The binder covered a mixed surface of CutA, a divalent-cation tolerance protein from Verrucomicrobiota: two helices, the loops beside them and parts of nearby strands.

Target sequence: MIERQNGTDEEVLICLTTFPDAEKASQIGTVWVESQLAACLNFLPGAESIYRWEGKIESSSEVLAIVKTTRGRLPELEASLQELHPYELPEFLILSPEGGSAEYLKWVRGETTLDKSPS

The starting minibinder, 81 residues long: MPRRRKKRYEKVVSREEYEEIARRLLRRGFVMHIVPVEIGGREVASYLFAKREGGKLYWLLAPERDPETWTLEYNDAEVLR

Folding the sequences together gives this model.
């Protein structure tokens, strides 16, 4: 069953960022999942980044991260990125899926809802 | 500056030194968070000590890869003062 999304705090988002190596990806990604700032991340190692810096074309090998989260968690996720990420200007791009399978979207929302103590 | 690294600090310490550092951080108002990480099929506890002061988060990350030798990473020299 496909669910269409509408931009509320429940909206599931995909965020793109890169890490310099697998260790940083694992450390920071685990913090985000444990803090319920992300439901999950996919890591794609072997990303080759090409960019211009100070007049020169440079390249580096990185780990691309696909982060699944929700709009309501986005401010805290970005703050955590700025505080933990090793780069001064880390990549952080936000994509809004028009929809997805209802059960998957429900799972992402559940995993990014702060766990309140049961009484 | 797309890939310029932030300044980070690292210190390799014994278990006893880590325990003293951790106690000192807690007395200074840091809050400890336990972040379990699986590495090579083994669960490794990582301890994250954090304190927000003056609009900045001060933190130290202590992954327990070896119970007797700890490699601490932190974001500001003031963390270990």
């Amino acid at each position: 069953m496909i669910e269409r999304q509408n931009g509320t705090d429940e909206e599931v988002l995909i965020c793109l960022t890169t890490f310099p190596d697998a260790e940083k990806a694992s450390q920071i990604g685990t913090v985000w999942v444990e803090s319920q700032l992300a439901a999950c991340l996919n890591f794609l190692p072997g990303a080759e980044s090409i960019y211009r810096w100070e007049g020169k074309i440079e390249s580096s090998s990185e780990v691309l991260a696909i982060v699944k989260t929700t709009r309501g968690r986005l401010p805290e996720l970005e703050a955590s990125l700025q505080e933990l990420h090793p780069y001064e200007l880390p990549e952080f791009l936000i994509l809004s899926p028009e929809g997805g399978s209802a059960e998957y979207l429900k799972w992402v929302r559940g995993e990014t809802t702060l766990d309140k103590s049961p009484s | 500056m797309p890939r310029r690294r932030k300044k980070r600090y690292e210190k390799v310490v014994s278990r006893e030194e880590y325990e003293e550092i951790a106690r000192r951080l807690l007395r200074r108002g840091f809050v400890m968070h336990i972040v379990p990480v699986e590495i090579g099929g083994r669960e490794v506890a990582s301890y994250l000590f954090a304190k927000r002061e003056g609009g900045k988060l001060y933190w130290l990350l202590a992954p327990e890869r070896d119970p007797e030798t700890w490699t601490l990473e932190y974001n500001d020299a003031e963390v270990l003062r």

Every structure and binding outcome here was computed, and none was measured. The designs formed a ranked series of variants, each compared with its parent, the best design up to that point. The starting binder could not be placed on the target with confidence.

## Design 1: P63->R

Relative to the start, P63->R made a better predicted binder. With arginine in strand 6, the binder took up a defined position, and R63 lay against target E23 in a salt bridge. Both the charge pairing and the removal of a proline, which suits strands poorly, may have helped. R63 was carried forward.

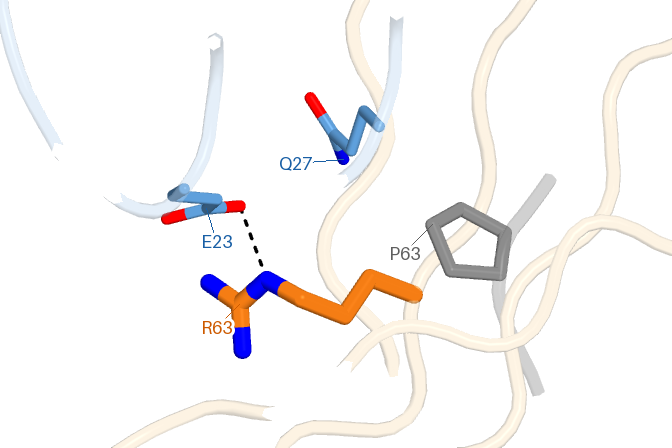
P63->R beside target E23 and Q27, with the old side chain gray, the new one orange and target residues blue. These views use one predicted model apiece and draw its polar contacts as dashes; the text follows the consensus of the predictions, so the two can differ.

## Design 2: H33->M

H33->M appeared to boost predicted binding greatly. The histidine in strand 2 had made no lasting contact, whereas methionine rested on target V31 and E34, and binder V35 gained contact with target Q27. A flexible, nonpolar side chain probably suited the exposed valine better than a polar ring. This became the parent.

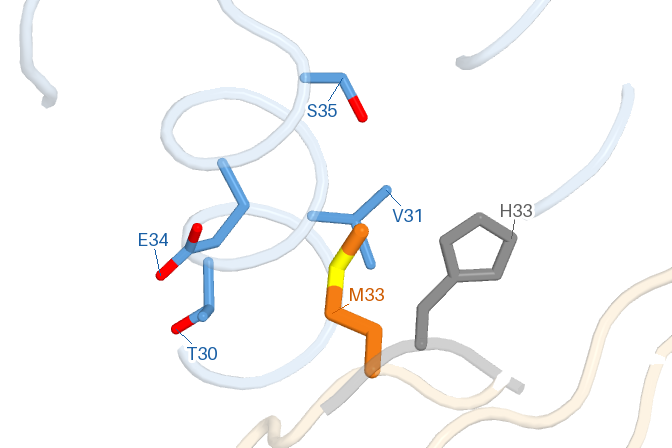
H33->M with target T30, V31, E34 and S35.

## Design 3: K6->R

In this binder, K6->R had no appreciable effect on modelled binding. The loop lysine hydrogen-bonded to the backbone of target Q82 and H85, paired its main chain with P86, and lay along P86, Y87 and E88. Arginine preserved all this and added hydrogen bonds to the target's Y87 backbone and Q82 side chain, without evident benefit. K6 stayed.

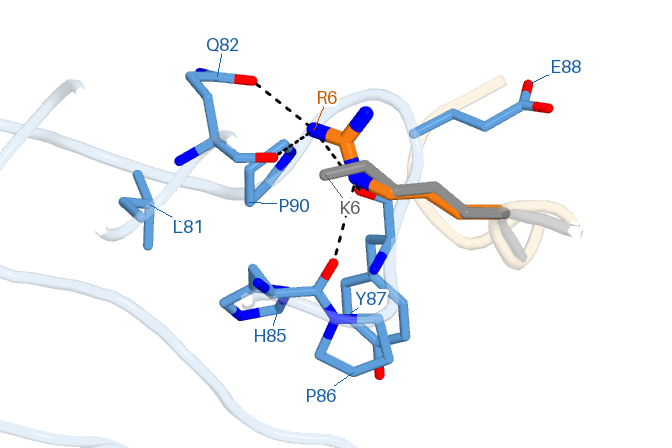
K6->R with target Q82 and H85 through E88.

## Design 4: V37->I and S46->F

With V37->I and S46->F together, predicted binding deteriorated. In strand 3, V37 had touched target E23 and Q27; isoleucine touched S26, Q27 and T30. In strand 5, phenylalanine exchanged the serine's hydrogen bond to target Q27 for packing against E23 and Q27.

Binder V35 gained target V31, but binder M33 and R63 lost their packing on E34 and E23, respectively, and the binder's P36 backbone lost a hydrogen bond to target S26. The added bulk may have shifted the sheet, though neither replacement could be blamed alone. Both were dropped.

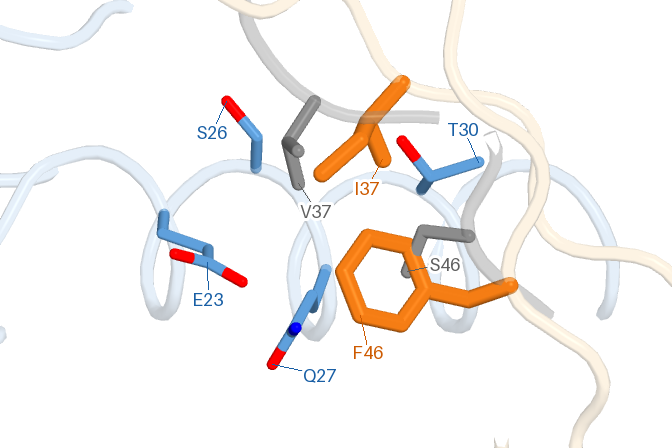
V37->I and S46->F with target E23, S26, Q27 and T30.

## Design 5: M1->R and R8->L

Against the parent, M1->R with R8->L was predicted to leave binding about unchanged. R1 lay on target W53, as methionine had, and added a salt bridge to target E58. Farther along the loop, L8 gave up the arginine's hydrogen bond to the target H85 backbone. The changes may have cancelled, or both may have mattered little. Neither was kept.

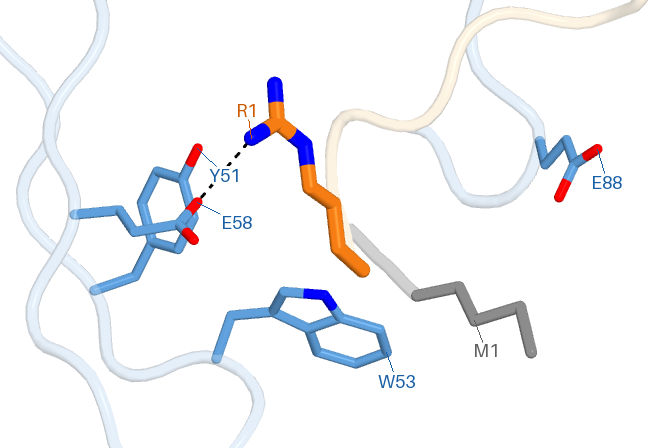
M1->R with target Y51, W53, E58 and E88.

## Design 6: K6->Y

K6->Y made a far poorer predicted binder than the parent. The complex could no longer be modelled reliably, leaving no new contacts to interpret. Lysine and arginine had both offered a flexible, positive group to the target's backbone carbonyls near a helix end, an arrangement that a neutral ring presumably could not reproduce. K6 was retained.

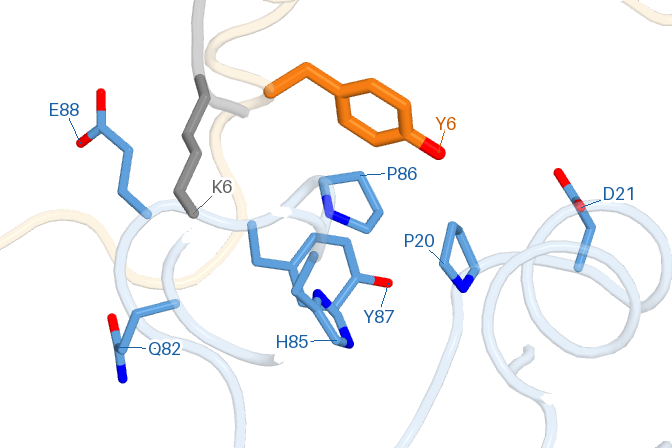
K6->Y with target P20, Q82 and H85 through E88.

## Design 7: L48->F

In the models, L48->F appeared to strengthen binding. Leucine in strand 5 had only grazed target V31, while phenylalanine packed against both V31 and L84. The larger ring seemed to fill a hydrophobic space spanning the two helices. F48 joined the parent.

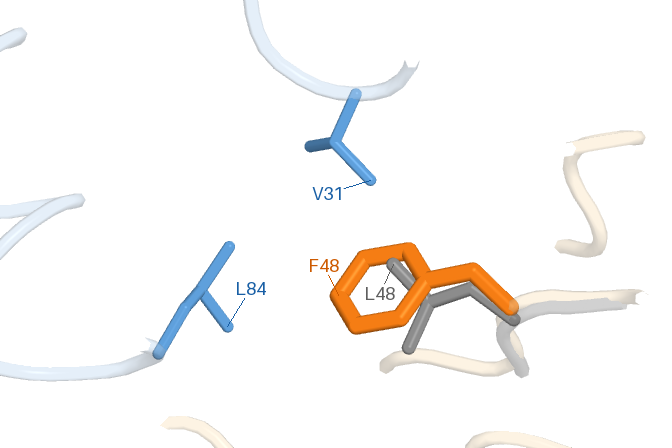
L48->F with target V31 and L84.

## Design 8: E38->R and L61->F

Introduced together, E38->R and L61->F improved predicted binding. Position 38, in strand 3, made no persistent target contact with either side chain. In strand 6, F61 kept the leucine's contact with target Q27 and also reached V31. That packing offered a plausible explanation, but an effect of the charge reversal could not be excluded. Both were carried forward.

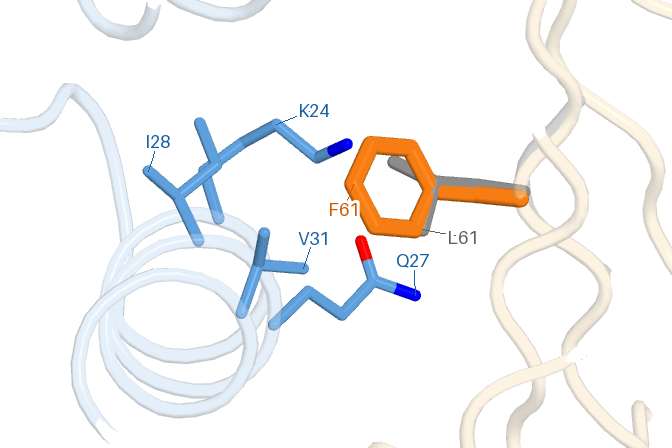
L61->F with target K24, Q27, I28 and V31.

## Design 9: R4->F and L57->K

With R4->F and L57->K, computed binding fell below the parent's. F4 preserved the loop's main-chain hydrogen bond and packing with target E88 and reached target W53, which binder M1 no longer touched. K57, in strand 6, stayed against target E83 and added a salt bridge. These contacts did not readily explain the decline, and the pair was discarded.

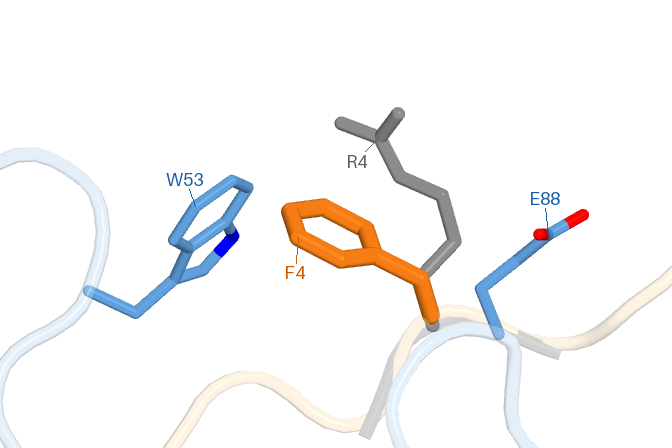
R4->F with target W53 and E88.

## Design 10: V37->K

V37->K was predicted to leave the binder much poorer. Lysine formed a salt bridge with target E23, and binder R4 gained one with target E88. However, the valine's packing on target E23 and Q27 disappeared, as did the hydrogen bond from binder S46 to Q27. Exposed charge pairs apparently could not replace that close fit. V37 stayed.

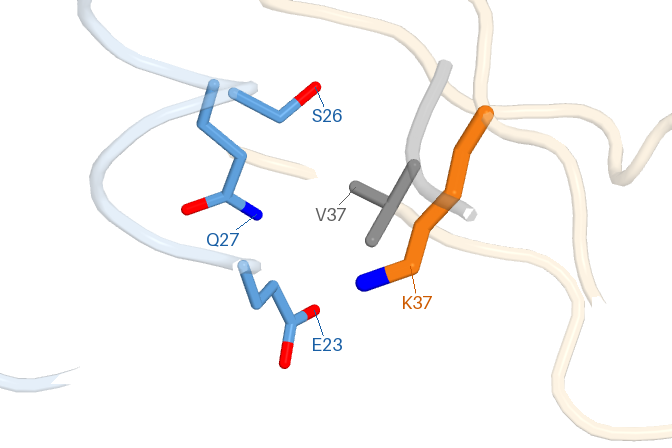
V37->K with target E23, S26 and Q27.

## Design 11: R4->D and L57->Y

Relative to the parent, R4->D with L57->Y gave a poorer predicted binder. D4 kept the main-chain bond to target E88 but no longer packed against it, while Y57 touched target E83 as leucine had. Binder R8 gained a hydrogen bond to the E83 backbone, but binder R3 lost its bond to target S49, and binder R52 its salt bridge to E83. Repulsion between D4 and E88 was one possible cause, although the replacements were not tested separately. Neither was kept.

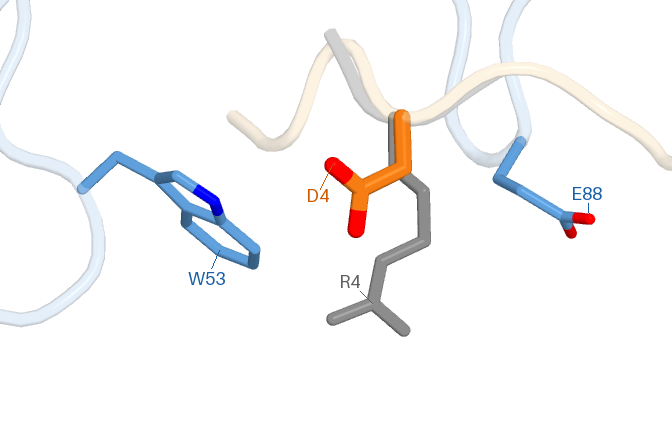
R4->D with target W53 and E88.

## Design 12: R3->S

R3->S appeared neutral in the predictions. Arginine had hydrogen-bonded to target S49, lain against Y51 and Y87, and paired with E62. Serine instead bonded to the backbone of target E88 and L89 and touched L89, while binder P2 settled against target E62 and Y87. The tail seemed able to compensate by rearranging. The parent kept R3.

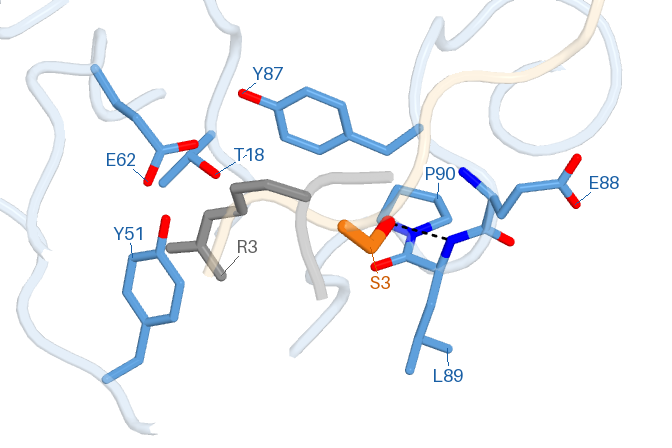
R3->S with target Y51, E62, Y87, E88 and L89.

## Design 13: V35->N

Placed in the parent, V35->N impaired modelled binding. Asparagine retained this loop position's contacts with target Q27 and T30 and added a hydrogen bond to the Q27 backbone. Yet binder S46 lost its bond to Q27, and binder V37 moved from target E23 to S26. Accommodating the amide may have disturbed its neighbours, and it was not kept.

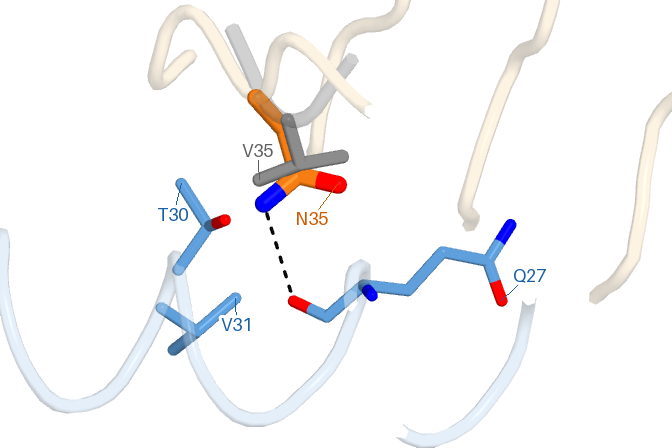
V35->N with target Q27, T30 and V31.

## Design 14: V37->Y

With V37->Y, predicted binding weakened. Tyrosine lay on target S26 and Q27, leaving E23 to binder I39. Binder V35 shifted from target Q27 to V31, and binder S46 again lost its hydrogen bond to Q27. The ring was probably too large to preserve the fit along the helix, so V37 remained.

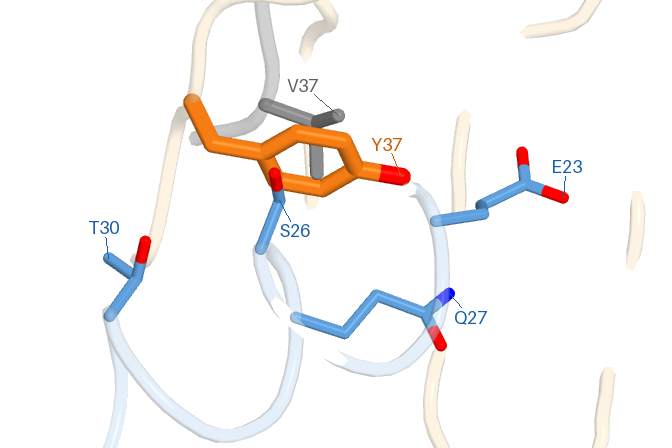
V37->Y with target E23, S26, Q27 and T30, the old binder superimposed on the new pose.

## Design 15: R4->K

R4->K was predicted to leave binding essentially unchanged. Lysine reproduced both the main-chain hydrogen bond and the packing with target E88, as might be expected of another long, positive side chain. R4 stayed.

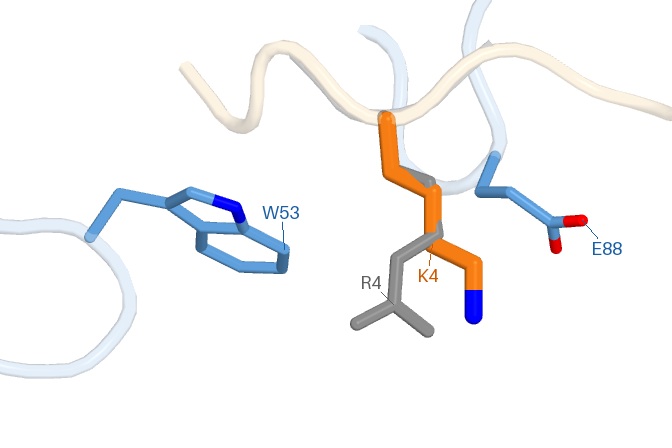
R4->K with target W53 and E88.

## Design 16: R8->L

On its own, R8->L gave a predicted binder roughly equivalent to the parent. The arginine's hydrogen bonds to the backbone of target L84 and H85 disappeared, leucine merely brushed P86, and binder K6 gained contact with target H85. Those bonds seemed dispensable, consistent with design 5. The parent was unchanged.

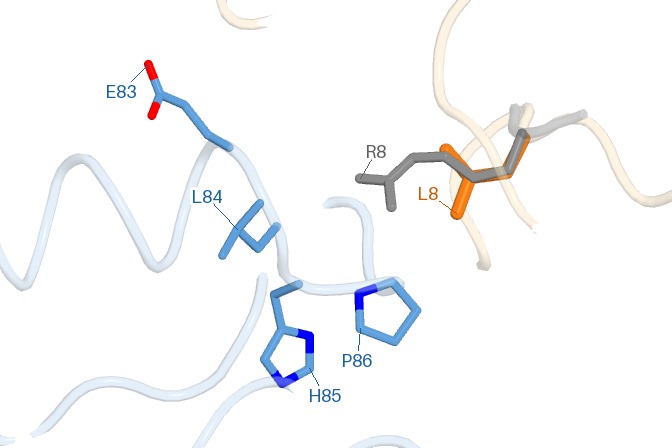
R8->L with target E83, L84, H85 and P86.

## The resulting interface

Design 8 was the best overall, carrying H33->M, E38->R, L48->F, L61->F and P63->R, and its predicted binding was far better than the start's.

Its sequence: MPRRRKKRYEKVVSREEYEEIARRLLRRGFVMMIVPVRIGGREVASYFFAKREGGKLYWLFARERDPETWTLEYNDAEVLR

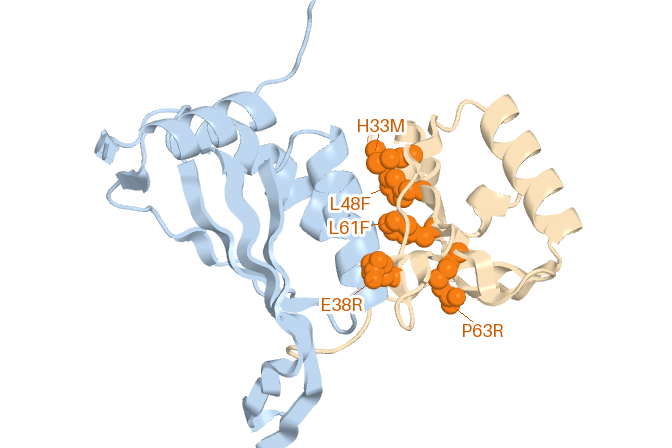
The whole final complex, with the target pale blue, the binder pale orange and side chains that differ from the start as orange spheres.

In this confidently modelled complex, the binder's sheet covered the target helices. The predictions favored nonpolar side chains around target V31: methionine at binder position 33, phenylalanine at 48 and, less certainly, phenylalanine at 61. Binder W59 and L57 extended the packing to target L84 and E83. Around this patch, binder R63, R52 and E73 paired with target E23, E83 and K24, respectively.

Near target Q27, the models preferred compact residues, with valines at binder positions 35 and 37 and serine at 46. Every design that put larger or more polar side chains there lost the serine's hydrogen bond and ranked lower, even when it added a polar contact.

In the binder's tail, the predictions called for lysine or arginine at position 6, directed at the backbone of target Q82 and H85, alongside main-chain pairing with P86 and E88. Positions 1, 3 and 8 tolerated the replacements tried, and position 4 accepted lysine. They argued against tyrosine at 6, against both paired replacements at 4 and 57, and against trading the close fit at 37 for a salt bridge.